A phenylalanine flanked by a valine, a leucine and an arginine marks a helix on the target, a response regulator from Actinomycetota (the sequence may be just one domain). A 63-residue minibinder is placed against this surface. Every structure here is a computed model, so every effect on binding is a prediction rather than a measurement.

Target: MPTIFLVADASWVKNDVHAALSLPGYSVHDHEDPRTLTETIAEIGPDLAVIDMQVANMGGMAMARALKEAALASDFPEIPVILLLDRSVDSFLAKRAAADAWVQKPFDAAEIRAAVSSVLTEEPAAGT

Starting binder: HLSEKELKKLGNSPEAAVRIYRYFGDIDETMRLMKKYAPVIYDLYKDDPEDLKKYLDAYIAEQ

Folding the sequences together gives this model.
């Protein structure tokens, strides 16, 4: 069963992602502290991370980039990253951060499930 | 006018970078101030100012 780290502050985001992925097939774990994210991922080994762009006062892109850079620089596991965006143009930022997929807020359950399925069923590619 | 107080409130949001860019109309001057006021966006684009310009132009076009 895939393990998903959810990095978000807003309760509506957490509630909606948990509800979308609560059906059989996923185990969703909330992680709120950006300072410990890399360490916790190394210890637990989740299959992907969903990161809200707005987490920690708009630090979600920096977190996504830090995970990808850690995987390049060390034996840190490379995991897919999905960014939750505030607006469609922020896909430029998601690409620069090397996110594997993105979903614009507000989203429905189908959009979250599709994004998760897409990164778990294909080899991660470099951003476009 | 470009307000330092407002830029500090916007922090790492794209809006800070957009406000600087609208004020100067020049990507090199924008990059210089982004290092202080929008460091996350600056770090993403510091080696490719032309691509940052594409993002900022697209952001403004969607407004």
């Amino acid at each position: 069963m895939p393990t998903i780290f959810l990095v978000a502050d807003a309760s509506w985001v957490k509630n909606d992602v948990h509800a979308a992925l609560s059906l059989p097939g996923y185990s969703v774990h909330d992680h709120e502290d950006p300072r410990t994210l890399t360490e916790t991922i190394a210890e637990i080994g989740p299959d992907l991370a969903v990161i809200d762009m707005q987490v920690a006062n708009m630090g979600g892109m920096a977190m996504a980039r830090a995970l990808k850079e850690a995987a390049l620089a060390s034996d840190f596991p490379e995991i897919p990253v999905i960014l939750l965006l505030d607006r469609s143009v922020d896909s430029f930022l998601a690409k620069r951060a090397a996110a594997d997929a993105w979903v614009q807020k507000p989203f429905d359950a189908a959009e979250i499930r599709a994004a998760v399925s897409s990164v778990l069923t294909e080899e991660p590619a470099a951003g476009t | 006018h470009l307000s330092e107080k407002e830029l500090k409130k916007l922090g790492n949001s794209p809006e800070a970078a957009v406000r600087i860019y609208r004020y100067f109309g020049d990507i090199d001057e924008t990059m210089r101030l982004m290092k202080k006021y929008a460091p996350v966006i600056y770090d993403l684009y510091k080696d490719d100012p032309e691509d940052l310009k594409k993002y900022l132009d697209a952001y403004i076009a969607e407004q």

Each step makes replacements in the binder's working design, the best version so far. Residues of the other chain are marked as the target's.

Binder Ala38, in a loop, and Lys54, in helix 5, have no lasting hold on the target. Would Ala38Pro + Lys54Arg be expected to raise or lower binding?

Prediction: Raise it, most likely, and both are kept. Arg54 grazes target Phe92, while Pro38 stays clear. Proline may stiffen the loop, but neither replacement can be credited alone.

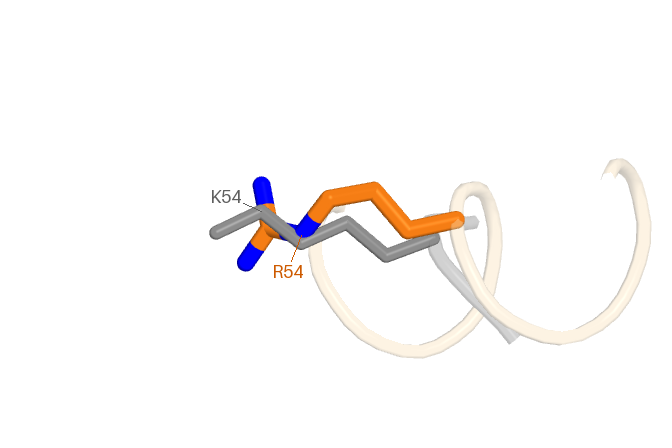
Lys54Arg, with the old side chain gray and the new one orange; target residues, blue in the close-ups, are too distant to be drawn here. In every panel, a dashed line is a polar contact in that particular model; some don't hold up in repeat predictions, and the text doesn't count them.

Loop residue Asp48 forms a salt bridge with target Arg96, and Ala58 in helix 5 brushes target Val89. Does Asp48Tyr + Ala58Met raise binding?

Prediction: It doesn't; it lowers it sharply, and no reliable complex emerges. Losing the charge pair or crowding position 58 could be responsible.

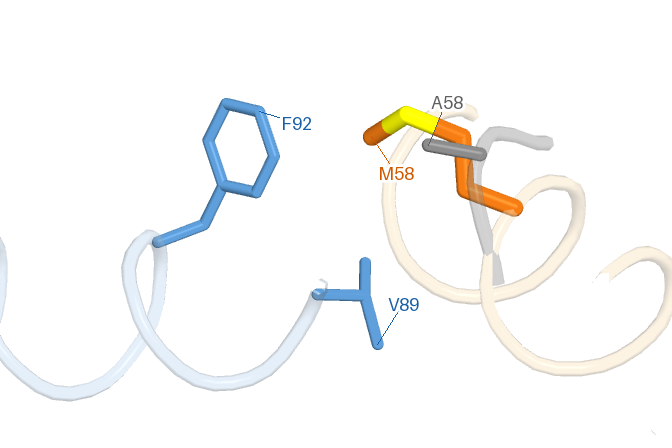
Ala58Met beside target Val89 and Phe92.

Glu62 in helix 5 hydrogen-bonds to target Ser88 and rests on Val89. Which binds more tightly, the Glu62Ile variant or the working design?

Prediction: Neither; they look equivalent, so Glu62 stays. Isoleucine lies against target Arg87 and Val89, perhaps making up in nonpolar contact for the lost hydrogen bond.

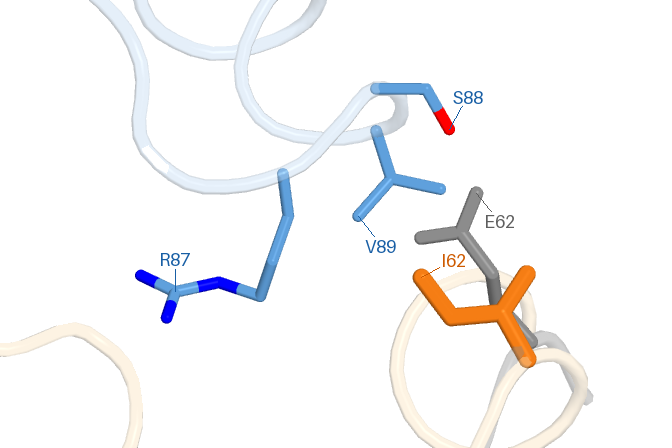
Glu62Ile with target Arg87, Ser88 and Val89.

Lys9 in helix 1 skims target Asn57, and Asp51 in helix 5 pairs with target Arg96. Is Lys9Glu + Asp51Pro a better, worse or equivalent binder?

Prediction: A worse binder, and it is dropped. Glu9 still skims target Asn57, but Pro51 hardly reaches Arg96, and binder Asp48 loses its salt bridge too. Leaving the arginine without either partner may be the cost.

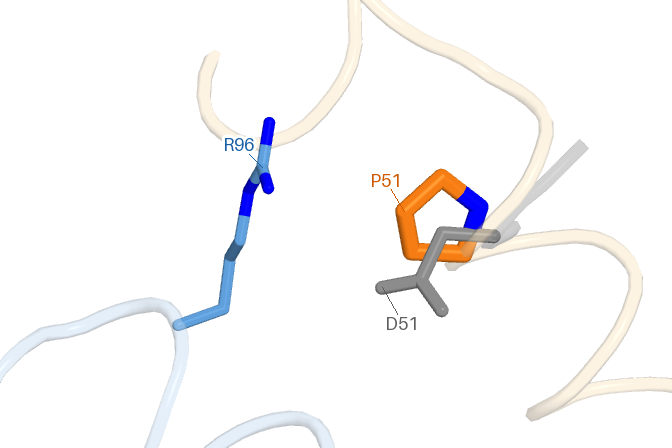
Asp51Pro near target Arg96.

Loop residue Ser13 only just reaches target Met58. Would Ser13Gln be expected to raise or lower binding?

Prediction: Raise it, most likely, and Gln13 joins the working design. It hydrogen-bonds to target Gln54 and lies against Met58, while binder Asn12 and Tyr45 gain hydrogen bonds to the target backbone. The longer polar side chain seems to anchor this loop, outweighing some nonpolar contacts lost elsewhere.

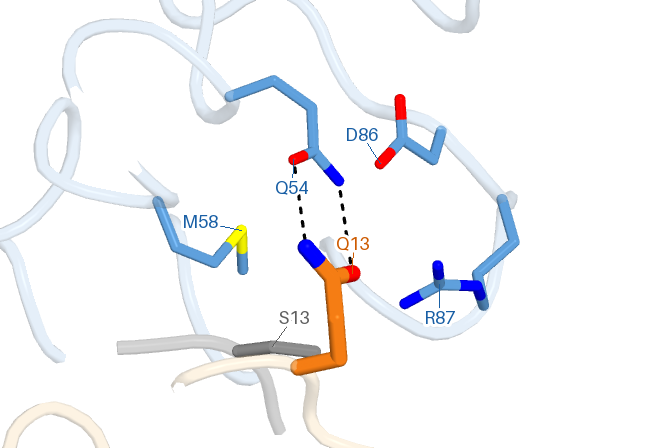
Ser13Gln with target Gln54, Met58, Asp86 and Arg87.

In helix 5, Tyr55 covers target Val89, Phe92 and Leu93 and hydrogen-bonds to Asp90. Tyr59 lies on target Arg87 and Val89, and Glu62 bonds to Ser88. Does Tyr55Glu + Tyr59Asn + Glu62Asp raise binding?

Prediction: It doesn't; it lowers it greatly, leaving the binder's position uncertain. Smaller polar groups probably cannot replace two rings on a hydrophobic patch, and Glu55 may repel target Asp90.

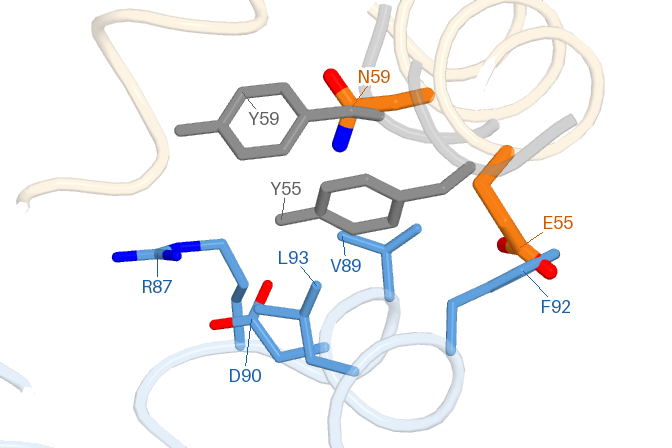
Tyr55Glu and Tyr59Asn, laid onto the earlier design's pose, with target Arg87, Val89, Asp90, Phe92 and Leu93.

Tyr45 in helix 4 touches target Leu93 and Arg96 and hydrogen-bonds to the backbone of Phe92; Glu50 in helix 5 has no regular partner. Which binds more tightly, Tyr45Met + Glu50Ala or the working design?

Prediction: The variant, so both replacements carry forward. Met45 keeps the contacts with target Leu93 and Arg96, and Ala50 makes none. Binder Leu44 now reaches target Leu93 and Ala97, although the hydrogen bond and the Asp51 salt bridge disappear. Flexible methionine may let its neighbor settle closer.

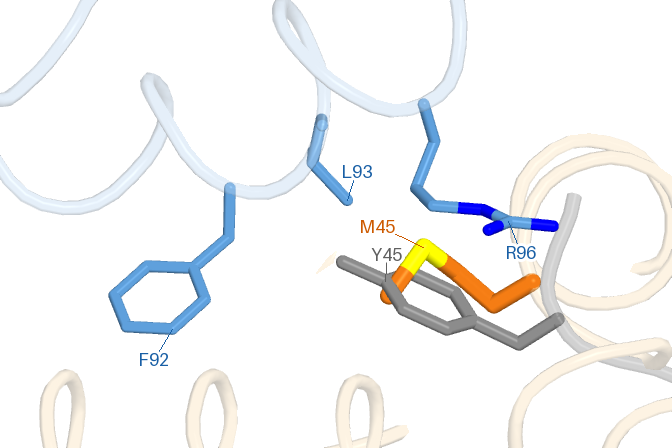
Tyr45Met with target Phe92, Leu93 and Arg96.

Leu44 in helix 4 nestles among target Met61, Leu93, Arg96 and Ala97, its backbone bonded to Arg65. Tyr59 lies on target Arg87 and Val89. Is Leu44Ala + Tyr59Trp better, worse or equivalent?

Prediction: A worse binder, and it is set aside. Trp59 keeps the same partners, but Ala44 makes only glancing contacts, and the backbone bonds from binder positions 43 and 44 to target Arg65 vanish. An underfilled pocket is the likelier cause.

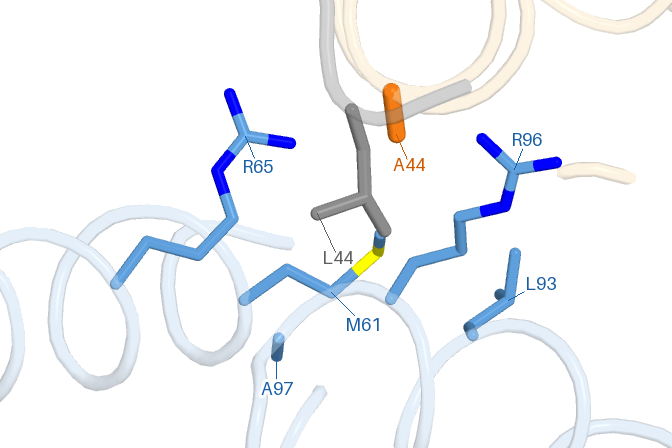
Leu44Ala with target Met61, Arg65, Leu93, Arg96 and Ala97.

Loop residue Asn12 bonds to the backbone of target Asn57 and touches Met58. Arg54 leans on target Phe92, and Tyr55 spans Val89, Asp90, Phe92 and Leu93. Would Asn12Asp + Arg54Asn + Tyr55Ile be expected to raise or lower binding?

Prediction: Lower it, most likely, and by a lot; no dependable arrangement is found. Isoleucine lacks tyrosine's reach and hydroxyl, though the other two replacements may share the blame.

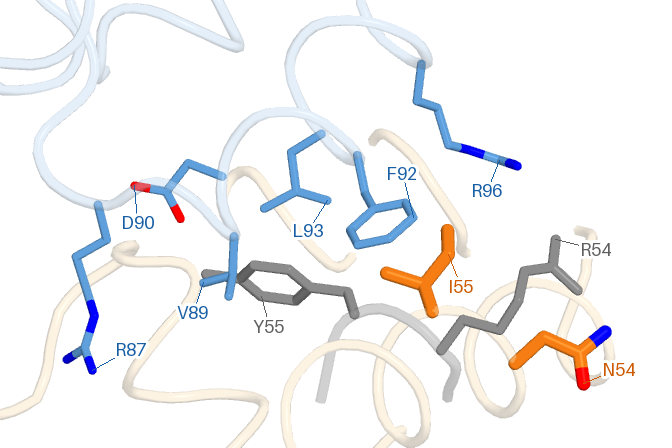
Tyr55Ile and Arg54Asn with target Arg87, Val89, Asp90, Phe92, Leu93 and Arg96.

Met45 touches target Leu93 and Arg96, and Arg54 touches Phe92. Does Met45Trp + Arg54Glu raise binding?

Prediction: It doesn't; it lowers it steeply. Both new side chains reach target Phe92, and some contacts form elsewhere. However, binder Leu44 leaves target Leu93, and Gln13 and Asp43 lose their hydrogen bonds. The bulky indole may shift the whole interface.

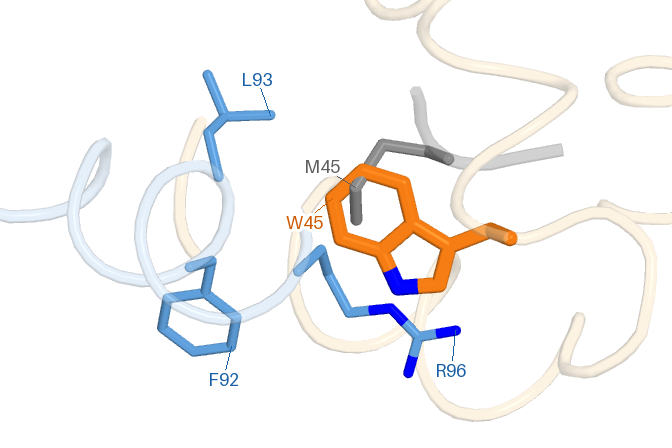
Met45Trp with target Phe92, Leu93 and Arg96.

Pro14 in helix 2 rests on target Met58, Tyr59 on Arg87 and Val89, and Glu62 meets Ser88 and Val89. Which binds more tightly, Pro14Glu + Tyr59Arg + Glu62Leu or the working design?

Prediction: The working design, by far; the variant cannot be placed with confidence. Two charges land on nonpolar contacts, and Arg59 may also repel target Arg87.

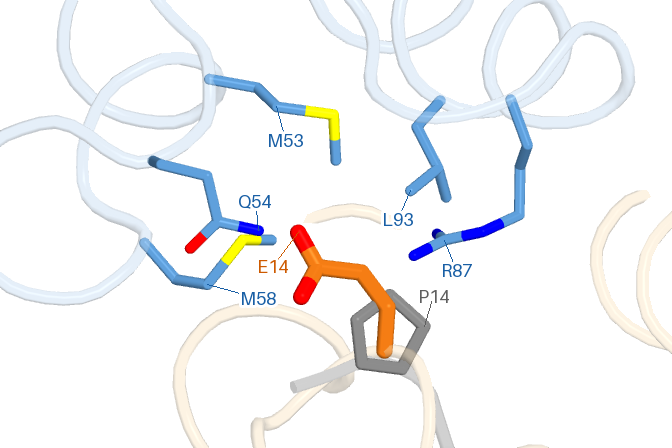
Pro14Glu, laid onto the earlier design's pose, with target Met53, Gln54, Met58, Arg87 and Leu93.

Val40 in helix 4 grazes target Met58, and Ala58 sits against target Val89. Is Val40Met + Ala58Ile better, worse or equivalent?

Prediction: A much worse binder, so neither is kept. Met40 reaches target Ala62 and Ile58 adds target Phe92, while binder Glu62 slips off Val89. The contacts offer no clear explanation, though extra bulk at 58 may push helix 5 outward, as suspected with methionine.

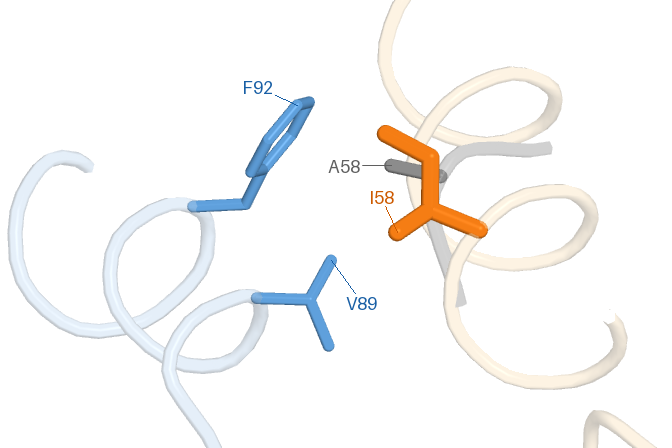
Ala58Ile with target Val89 and Phe92.

Tyr59 covers target Arg87 and Val89, while Glu62 meets Ser88 and Val89. Would Tyr59Glu + Glu62Trp be expected to raise or lower binding?

Prediction: Lower it, most likely, and severely, with no trustworthy complex. Glutamate could in principle pair with target Arg87, but a ring's broad face seems to matter more at 59. Trp62 may also be too large.

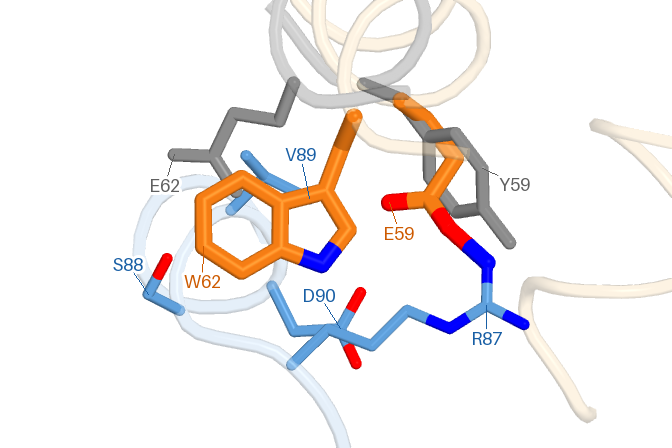
Tyr59Glu and Glu62Trp with target Arg87, Ser88, Val89 and Asp90.

Gln13 bonds to target Gln54 and touches Met58; Tyr55 bonds to target Asp90 and covers Val89, Phe92 and Leu93. Does Gln13Leu + Tyr55Leu raise binding?

Prediction: It doesn't; it lowers it drastically, and the binder finds no settled position. Neither leucine side chain can hydrogen-bond, suggesting that hydrophobicity alone falls short at one or both sites.

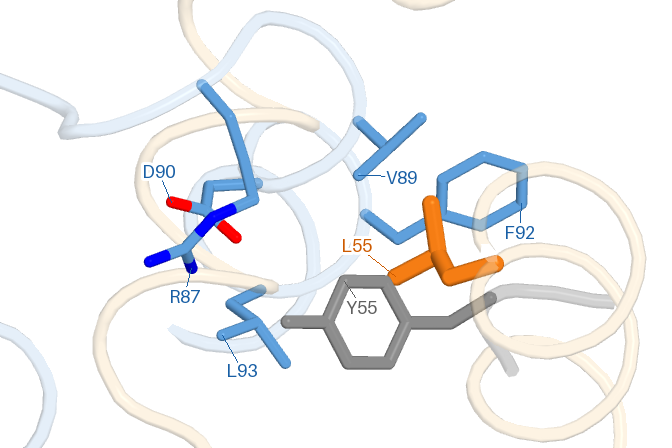
Tyr55Leu, laid onto the earlier design's pose, with target Arg87, Val89, Asp90, Phe92 and Leu93.

Asp28 in helix 3 makes no persistent contact, and Met45 touches target Leu93 and Arg96. Which binds more tightly, Asp28Lys + Met45Phe or the working design?

Prediction: The working design does. Lys28 stays clear and Phe45 keeps methionine's partners, but binder Ile41 and Leu44 both lose target Leu93, and Asn12 loses its hydrogen bond. A rigid ring at 45 again appears to displace its neighbors.

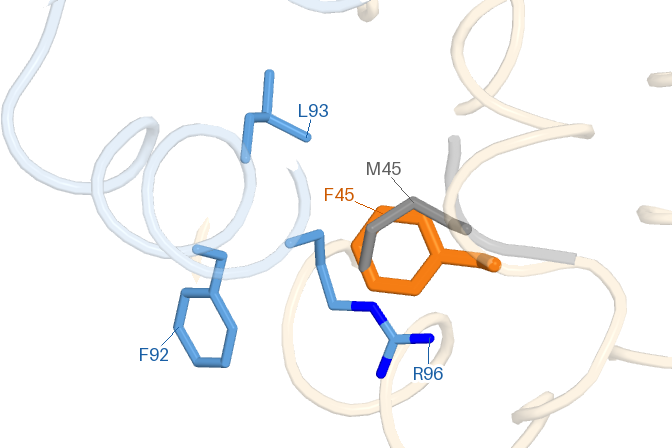
Met45Phe with target Phe92, Leu93 and Arg96.

Loop residue Asp47 lies just within reach of target Arg65 and Arg96. Is Asp47Trp better, worse or equivalent?

Prediction: A far worse binder, with no credible docked structure. This lone replacement shows that a light contact can matter: the aspartate may complement the two arginines or shape the loop, or tryptophan may simply not fit.

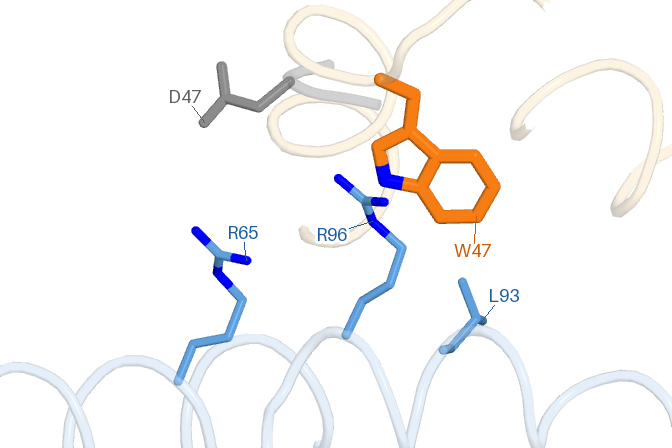
Asp47Trp with target Arg65, Leu93 and Arg96.

Lys8 in helix 1 and Asp28 have no consistent target partners, while Glu62 meets target Ser88 and Val89. Would Lys8Glu + Asp28Lys + Glu62Ile be expected to raise or lower binding?

Prediction: Raise it, most likely, and all three are adopted. Ile62 keeps target Val89 but gives up the hydrogen bond; Glu8 and Lys28 stay off the interface. The contacts leave the gain unexplained. Since Glu62Ile alone was neutral earlier, the charge swaps may help indirectly.

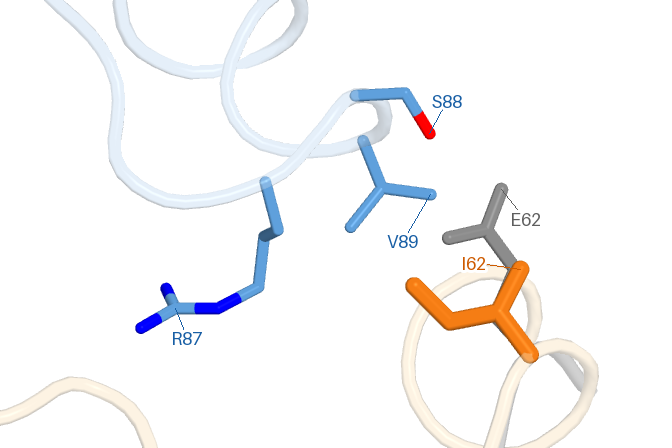
Glu62Ile with target Arg87, Ser88 and Val89.

Met45 lies against target Leu93 and Arg96, and Ala58 against target Val89. Does Met45Tyr + Ala58Lys raise binding?

Prediction: It doesn't; it lowers it substantially. Tyr45 keeps both partners, but binder Leu44 loses target Leu93, as with the other rings at 45. Lys58 moves to target Phe92, which binder Arg54 no longer touches. Added bulk at either position could be the cause.

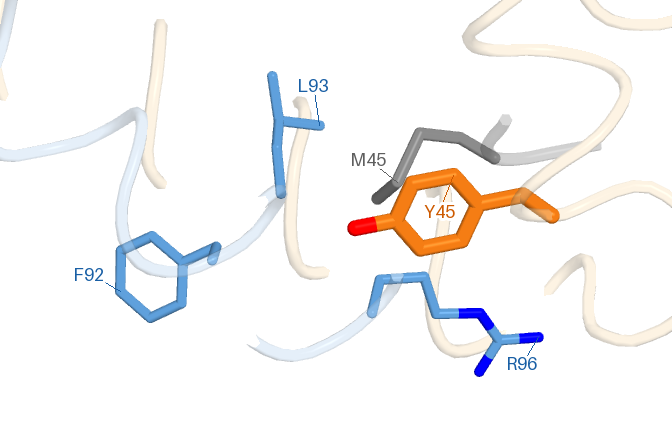
Met45Tyr with target Phe92, Leu93 and Arg96.

Leu44 sits among target Met61, Leu93, Arg96 and Ala97 with a backbone bond to Arg65, and Ile62 touches target Val89. Which binds more tightly, Leu44His + Ile62Met or the working design?

Prediction: The working design, by a wide margin. His44 shifts toward target Ala62, leaving Leu93 and Ala97, and Met62 adds Arg87. Binder Asp47 and Asp51 gain salt bridges to target Arg96, but Met45, Arg54 and Ala58 lose nonpolar contacts. Polar histidine probably suits the pocket poorly.

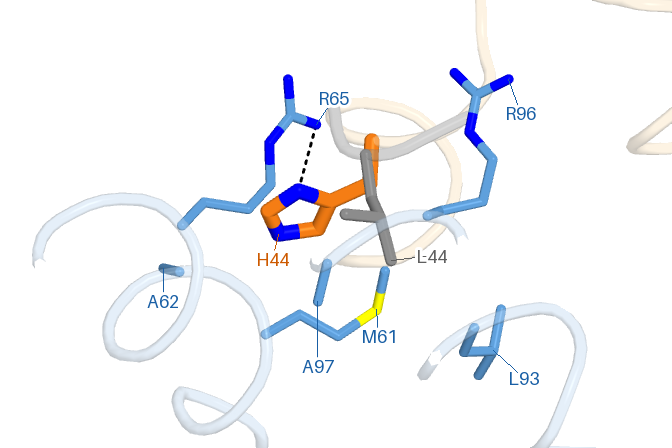
Leu44His with target Met61, Ala62, Arg65, Leu93, Arg96 and Ala97.

The best design overall carries Lys8Glu + Ser13Gln + Asp28Lys + Ala38Pro + Tyr45Met + Glu50Ala + Lys54Arg + Glu62Ile. It has a confidently modeled interface and is predicted to bind far better than the start.

Final binder: HLSEKELEKLGNQPEAAVRIYRYFGDIKETMRLMKKYPPVIYDLMKDDPADLKRYLDAYIAIQ

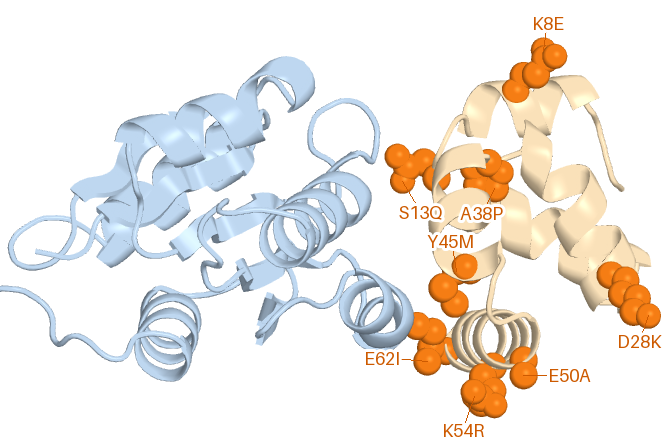
The final complex, with the target pale blue, the binder pale orange and side chains that differ from the start as orange spheres.

The predictions favor close nonpolar coverage of target Val89, Phe92 and Leu93, edged with hydrogen bonds. On binder helix 4, that means leucine at 44 and flexible methionine at 45, supported by Ile41. On helix 5, it means tyrosine at 55 to reach target Asp90, an aromatic ring at 59, small alanine at 58 and Arg54 against target Phe92; position 62 accepts glutamate or isoleucine. Around target Met58, the models favor glutamine at binder position 13, flanked by Asn12 and Pro14, while binder Glu15 pairs with target Arg87.

The predictions disfavor rings at 45, bulk at 58, a small or polar residue at 44, removing the rings at 55 and 59, and tryptophan in place of Asp47. Most of these lessons are inferred from combined replacements. The aspartates facing target Arg96 appear worth keeping, but a salt bridge from Asp51 returns in several variants predicted to bind worse, so it seems a poor trade for snug hydrophobic contact.